Designing an antibody Fv against a bS18 acetyltransferase

The target is [ribosomal protein bS18]-alanine N-acetyltransferase from Clostridia, possibly one domain of it: MMIRPMQESDLSTILEIEHACFPAPWAPQSFVSELRDNEYARYFCLEHEGNIIGYMGLWFILEEGHITNVAIAPGYQGMGGGEFLMRSVIDLMVKEGMERMTLEVRASNVSAQRLYERLGFATAGVRKGYYSDNREDALIMWLDIGKE

The starting Fv, with each chain numbered sequentially: VH: EVQLQQSGPELVQPGASVKISCKTSGYTLDFYTMHWVKQSHGKSLEWIGGIKQHNGETSYKQSFKDKATLTVDKSSSTAYMELNSLTSEDSAVYYCATLEYKYWGQGTLVTVSA VL: DILLTQSPAILSVSPGERVSFSCRASQSIEISLHWFQQRINGSPRLLIEYADISISGIPSRFSGSGSGTDFTLTINSVESEDIADYYCQQLYSTPTTFGSGTKLEIK

In silico complex, binder last:
Amino acid sequence: MMIRPMQESDLSTILEIEHACFPAPWAPQSFVSELRDNEYARYFCLEHEGNIIGYMGLWFILEEGHITNVAIAPGYQGMGGGEFLMRSVIDLMVKEGMERMTLEVRASNVSAQRLYERLGFATAGVRKGYYSDNREDALIMWLDIGKE
Amino acid sequence: EVQLQQSGPELVQPGASVKISCKTSGYTLDFYTMHWVKQSHGKSLEWIGGIKQHNGETSYKQSFKDKATLTVDKSSSTAYMELNSLTSEDSAVYYCATLEYKYWGQGTLVTVSA
Amino acid sequence: DILLTQSPAILSVSPGERVSFSCRASQSIEISLHWFQQRINGSPRLLIEYADISISGIPSRFSGSGSGTDFTLTINSVESEDIADYYCQQLYSTPTTFGSGTKLEIK
């Protein structure tokens, strides 16, 4: 497995992952806008045997990384790809000066929460009714780099 | 290289059914949607429906819901479309396409003899 | 369903000329428009995805532009191998739909 920056030429494969993972996939225009117009955006592909099997995006603002999305293709979930992807991105962003990283995760998504905890994230708050589809609460999780 | 290989041409009588195959090679992943597209002679392309390879979930154009049935065999990386109750209006070339229509099969000619 | 109107139905040009194909959507489809080439007896071949993103292996003389409702495919110097039908496709809403096509001919 390896990671690399996402490029516009990856869009068709990324959208196949979106359609496979989410009932309300992100629109093509949203990805293109992030890649072309958002100077804070950092998007990465996870590759396995030369094929894209996942992606991750964040906004890097000052010393903070704000995760926008993490997706792993359904047939590759549970292979450690999510951990590899996030660990690799964290390591790259630390080299660029990142000191903290944050994300929102559904309160019901226990497997993602366990992954984030293994990576060193801790719950710092709850946003009640955050998700518009079912009014589910979001856990706000933070990772602090170089704490001490 | 990703390749889609379709089954060969079909000559069938009105009222019969036909089952067209589309085998994917050169791509080991299964999280794509296989789409099926009709092209009548000298005319534009018409989407029939799609099937997600990894879980068999289907969607159909309303006009094809009672005409076409999409299935997959994950173990052979093959998608199928069955067309039932054939009429002369079903005579066309049928394509499979995937990865957001980046890759297309060679087409399968179906001729419904009168 | 979203209607795609392609114009003109036939383009006749000489080799080396610049040509443009028009596709108009009945409502905004943002950037969700693909362009295809189909040679006689051939399968559709994706040229441009999402309005203006080039496909690997497609000659650089092909380019796309537009957003919303008005889209253009351009060949900056037509070659004889470009004789084909050209189609647009919207992927904005289900069902995905195709234009009626533009035939490119050489004078």

Every structure and binding outcome here is predicted, not measured.

1. What happens when the starting design, our first parent, takes VH Y32R in CDR-H1 and VL D52N in CDR-L2? Prediction: the variant is expected to be a much weaker binder. VH Y32 only grazes target E16, while VL D52 forms a salt bridge with target R36. Neutral asparagine cannot keep that charge pairing, a plausible cost, but the variant has no reliable modelled pose to check.

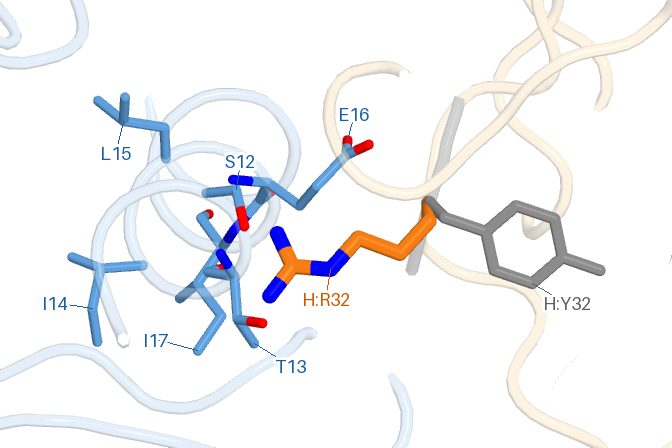
VH Y32R overlaid on the parent's pose near target T13, E16 and I17, with the old side chain gray, the new one orange and target residues blue. Here and below, any dashes link polar atoms that lie close in one sampled model; the text counts only contacts that most of the models share.

2. What if VH Y32R is paired with VH K52R in CDR-H2? Prediction: this pair is harmful. R32 rests against target T13 and E16 without forming a salt bridge. VH K52 hydrogen-bonds to the backbone of target H19, but R52 only brushes H19 and A20. VH L99 also loses its backbone hydrogen bond to E16. These lost bonds may outweigh the added packing.

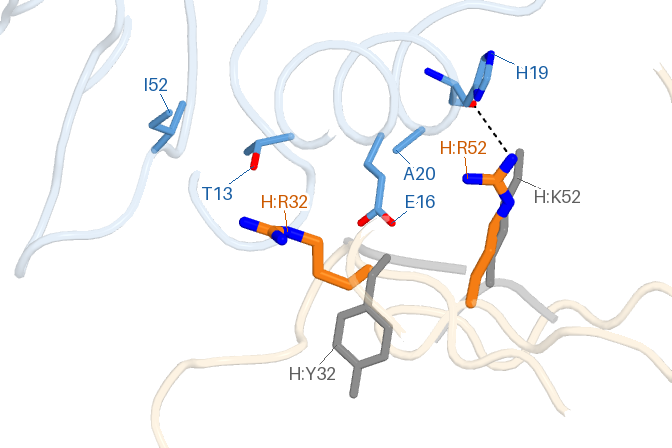
VH Y32R and K52R with target T13, E16, H19 and A20.

3. How does VH K52R fare alongside VL I31P in CDR-L1? Prediction: a much weaker binder is expected. No dependable pose emerges. VL I31 lies against target P28, Q29 and V32, and proline could shorten its reach and bend the loop, though either swap may contribute.

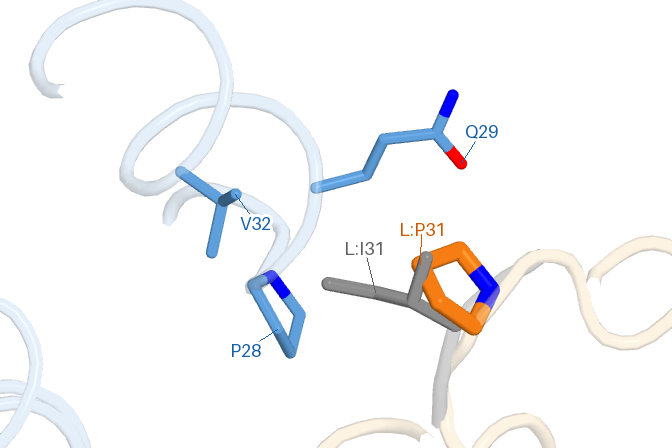
VL I31P overlaid on the parent's pose beside target P28, Q29 and V32.

4. What does VH Y32L do alone? Prediction: it is helpful, and the variant becomes the parent. Leucine packs against target E16, which tyrosine hardly reached. VH T28 gains a backbone hydrogen bond to target Y76 and VH F31 now touches that ring, although VH K102 loses its hydrogen bond to target S12. The smaller side chain may let CDR-H1 settle more snugly.

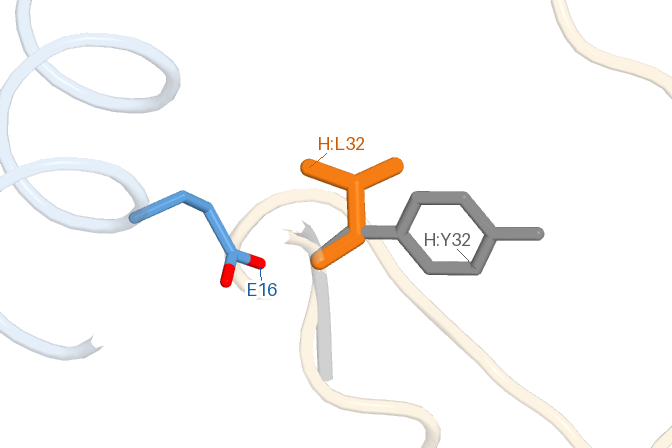
VH Y32L beside target E16.

5. Does the framework swap VL E49Q matter? Prediction: it is harmless but brings no gain, so the parent stays. Glutamate hydrogen-bonds to target S12, whereas glutamine just skims S9 and S12. The new VH T28 bond also disappears, suggesting that neither bond is essential.

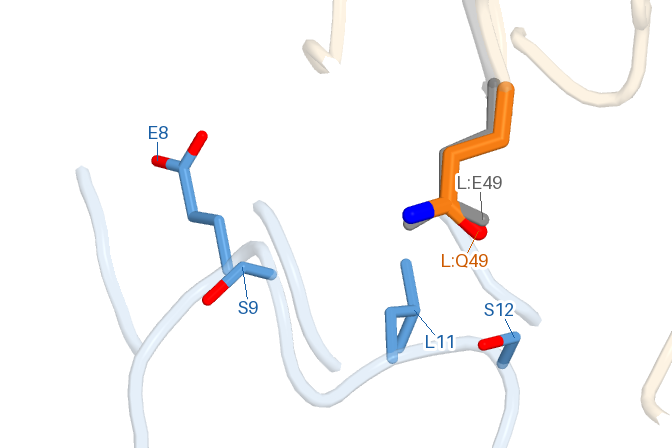
VL E49Q near target E8, S9, L11 and S12.

6. What about VH H54F in CDR-H2 with VH E100Y in CDR-H3? Prediction: the variant is expected to be a stronger binder and is the new parent. Y100 keeps the packing on target S12, L15 and E16 and the backbone hydrogen bond to E16, while removing a negative charge close to that glutamate. F54 trades contact with target A20 for G75 and retains P74. VL Y50 gains a hydrogen bond to S12. Relief of charge repulsion is a likely explanation, but neither swap is tested alone.

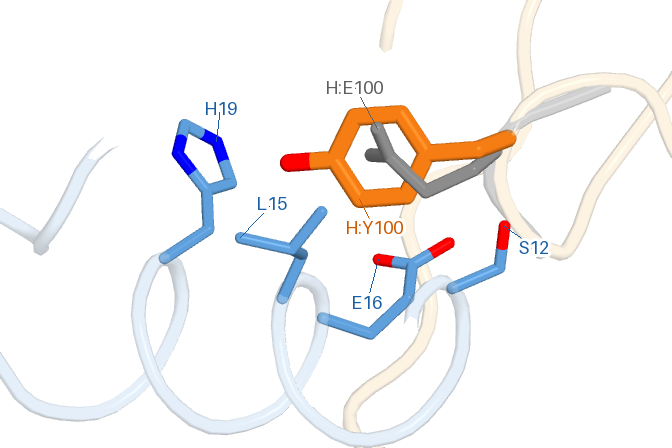
VH E100Y with target S12, L15, E16 and H19.

7. What is the effect of VL D52H? Prediction: this swap is harmful. Histidine packs against target R36 and hydrogen-bonds to it, but the salt bridge is gone, as is the VL Y50 bond to target S12. An arginine partner seems better served by a negative charge than by a mostly neutral ring.

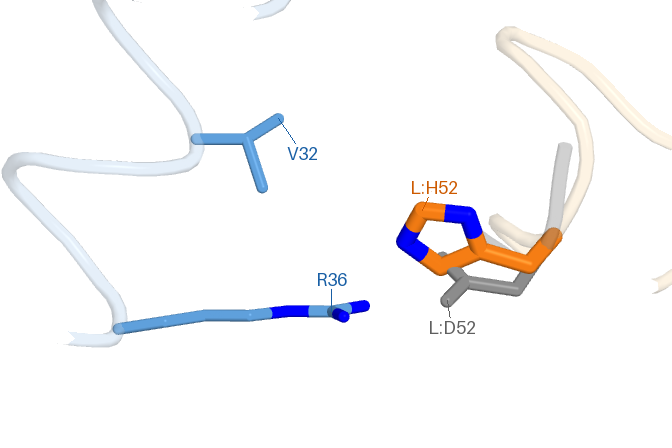
VL D52H near target V32 and R36.

8. How does the design respond to VL I31F? Prediction: it is expected to be a far weaker binder. Isoleucine touches target P28, Q29 and V32, but phenylalanine keeps only Q29. A new hydrogen bond from VH Y100 to target H19 does not compensate. Both side chains are hydrophobic, so shape probably matters here.

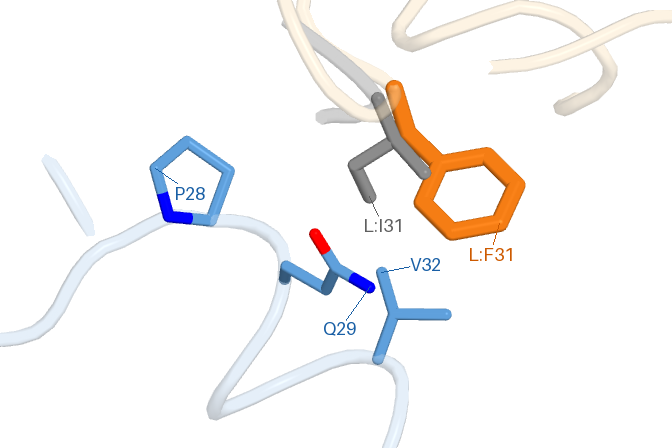
VL I31F beside target P28, Q29 and V32.

9. What comes of VH Y100M with VL Y50M in CDR-L2? Prediction: together they are helpful, and both are carried forward. M100 preserves the tyrosine's contacts with target S12, L15 and E16. M50 keeps target L11 and P28 but gives up L15 and the hydrogen bond to S12. Flexible methionines may fit this helical surface more comfortably, though the contacts alone do not explain the gain.

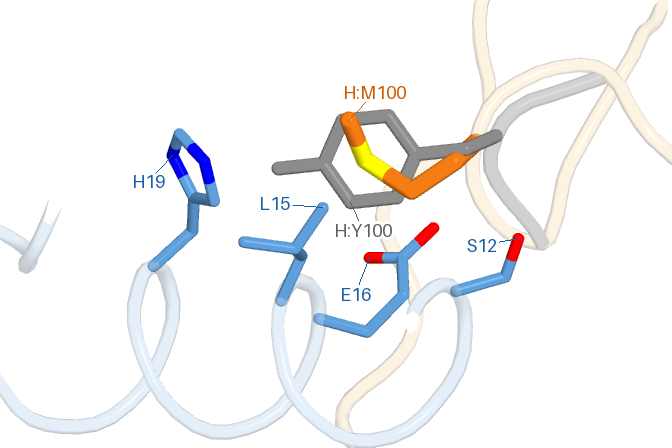
VH Y100M with target S12, L15, E16 and H19.

10. What if VH L99S in CDR-H3 accompanies VL I31W? Prediction: the combination is very harmful. It yields no trustworthy pose. Serine would offer less surface to target S12 and T13 than leucine does, and tryptophan brings a still larger ring to the site where phenylalanine did poorly. Their effects cannot be separated.

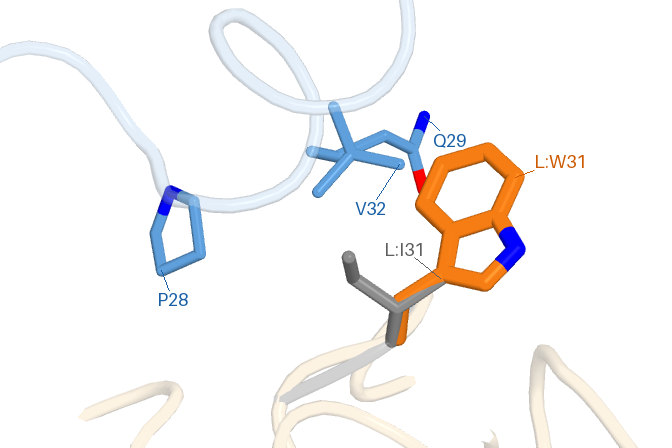
VL I31W overlaid on the parent's pose beside target P28, Q29 and V32.

11. How do VH T33R in CDR-H1 and VL I53P in CDR-L2 work together? Prediction: expect a much weaker binder. R33 retains the backbone hydrogen bond to target E16, adds a salt bridge to it and leans on H19. However, VH L99 loses its backbone bond to E16, and proline gives up isoleucine's contact with target E8. A new salt bridge does not guarantee a better design.

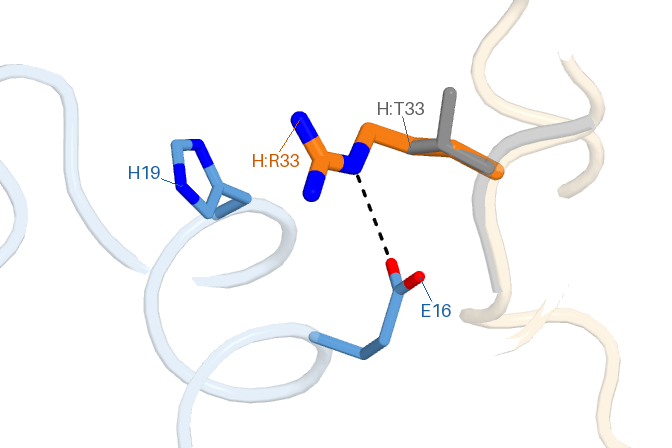
VH T33R with target E16 and H19.

12. What follows from VH M100D plus VL I31V? Prediction: these swaps are strongly harmful. The pose becomes uncertain, so any explanation is inference. Aspartate would put a negative charge back beside target E16, and valine would offer less surface to target P28, Q29 and V32.

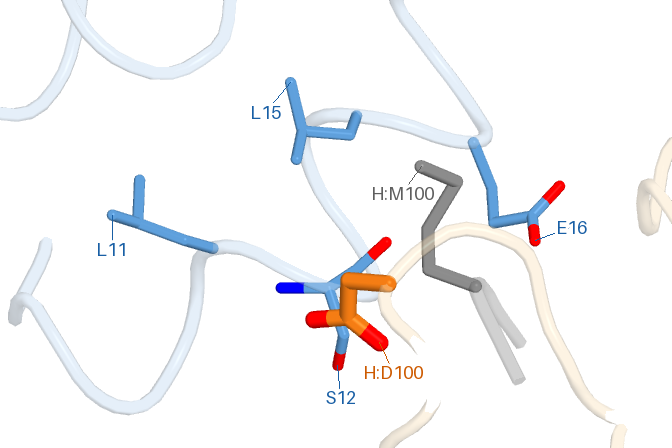
VH M100D near target L11, S12, L15 and E16.

13. What do VH L29Y and VH D30Y do in CDR-H1? Prediction: they are harmless, with no clear benefit, and are not kept. Y29 adds a hydrogen bond to the existing packing on target N51. Y30 settles against target G75, which aspartate scarcely touched. Extra contacts here appear to count for little.

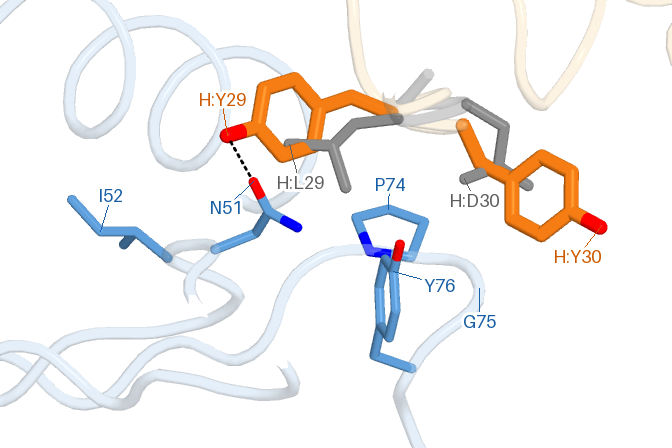
VH L29Y and D30Y near target N51, P74, G75 and Y76.

14. What about VH Y27S in CDR-H1 with VL E30N in CDR-L1? Prediction: the variant is expected to bind about as well as the parent, which stays. Serine gives up most of tyrosine's contact with target N51, while asparagine lies against target Q29 as glutamate did. Both positions seem tolerant.

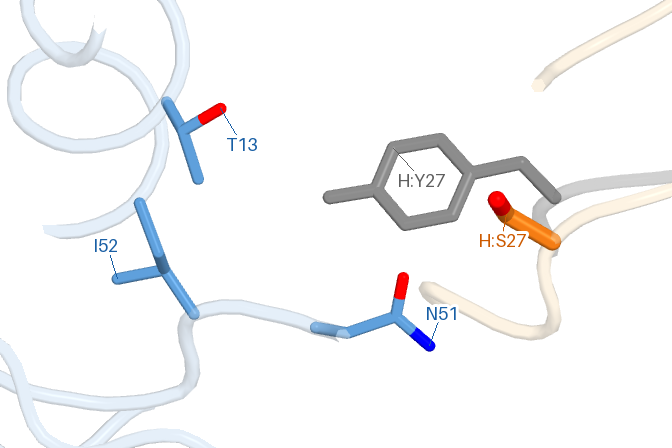
VH Y27S near target T13, N51 and I52.

The best design comes from trial 9 and carries VH Y32L, H54F and E100M with VL Y50M. It has a confidently modelled interface and is expected to be a much stronger binder than the start.

Its sequence: VH: EVQLQQSGPELVQPGASVKISCKTSGYTLDFLTMHWVKQSHGKSLEWIGGIKQFNGETSYKQSFKDKATLTVDKSSSTAYMELNSLTSEDSAVYYCATLMYKYWGQGTLVTVSA VL: DILLTQSPAILSVSPGERVSFSCRASQSIEISLHWFQQRINGSPRLLIEMADISISGIPSRFSGSGSGTDFTLTINSVESEDIADYYCQQLYSTPTTFGSGTKLEIK

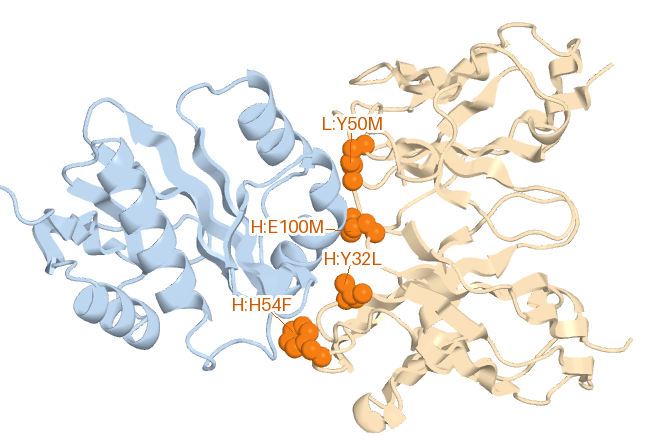
The final complex, with the target pale blue, the binder pale orange and side chains that differ from the start as orange spheres.

The predictions favor a binder centered on the target helix bearing S12, L15 and E16. They favor leucine at VH 32, an uncharged side chain such as methionine at VH 100, and intact backbone hydrogen bonds from VH 33, 99 and 100 to E16. VH F31 packs across this helix and the target's A73 and Y76, while VH K52 bonds to the backbone of target H19. VH F54 and VL M50 supply hydrophobic packing, though each was tried only in a pair.

On the light chain, the predictions favor isoleucine at VL 31 against target P28, Q29 and V32, and aspartate at VL 52 opposite R36. VH 27, 29 and 30 and VL 30 and 49 tolerate the swaps tried. Avoid aromatic rings at VL 31, loss of the R36 salt bridge and, probably, acids at VH 100. Treat arginine at VH 32, 33 or 52 and proline at VL 31 or 53 with caution, since each appears only in pairs predicted to be harmful.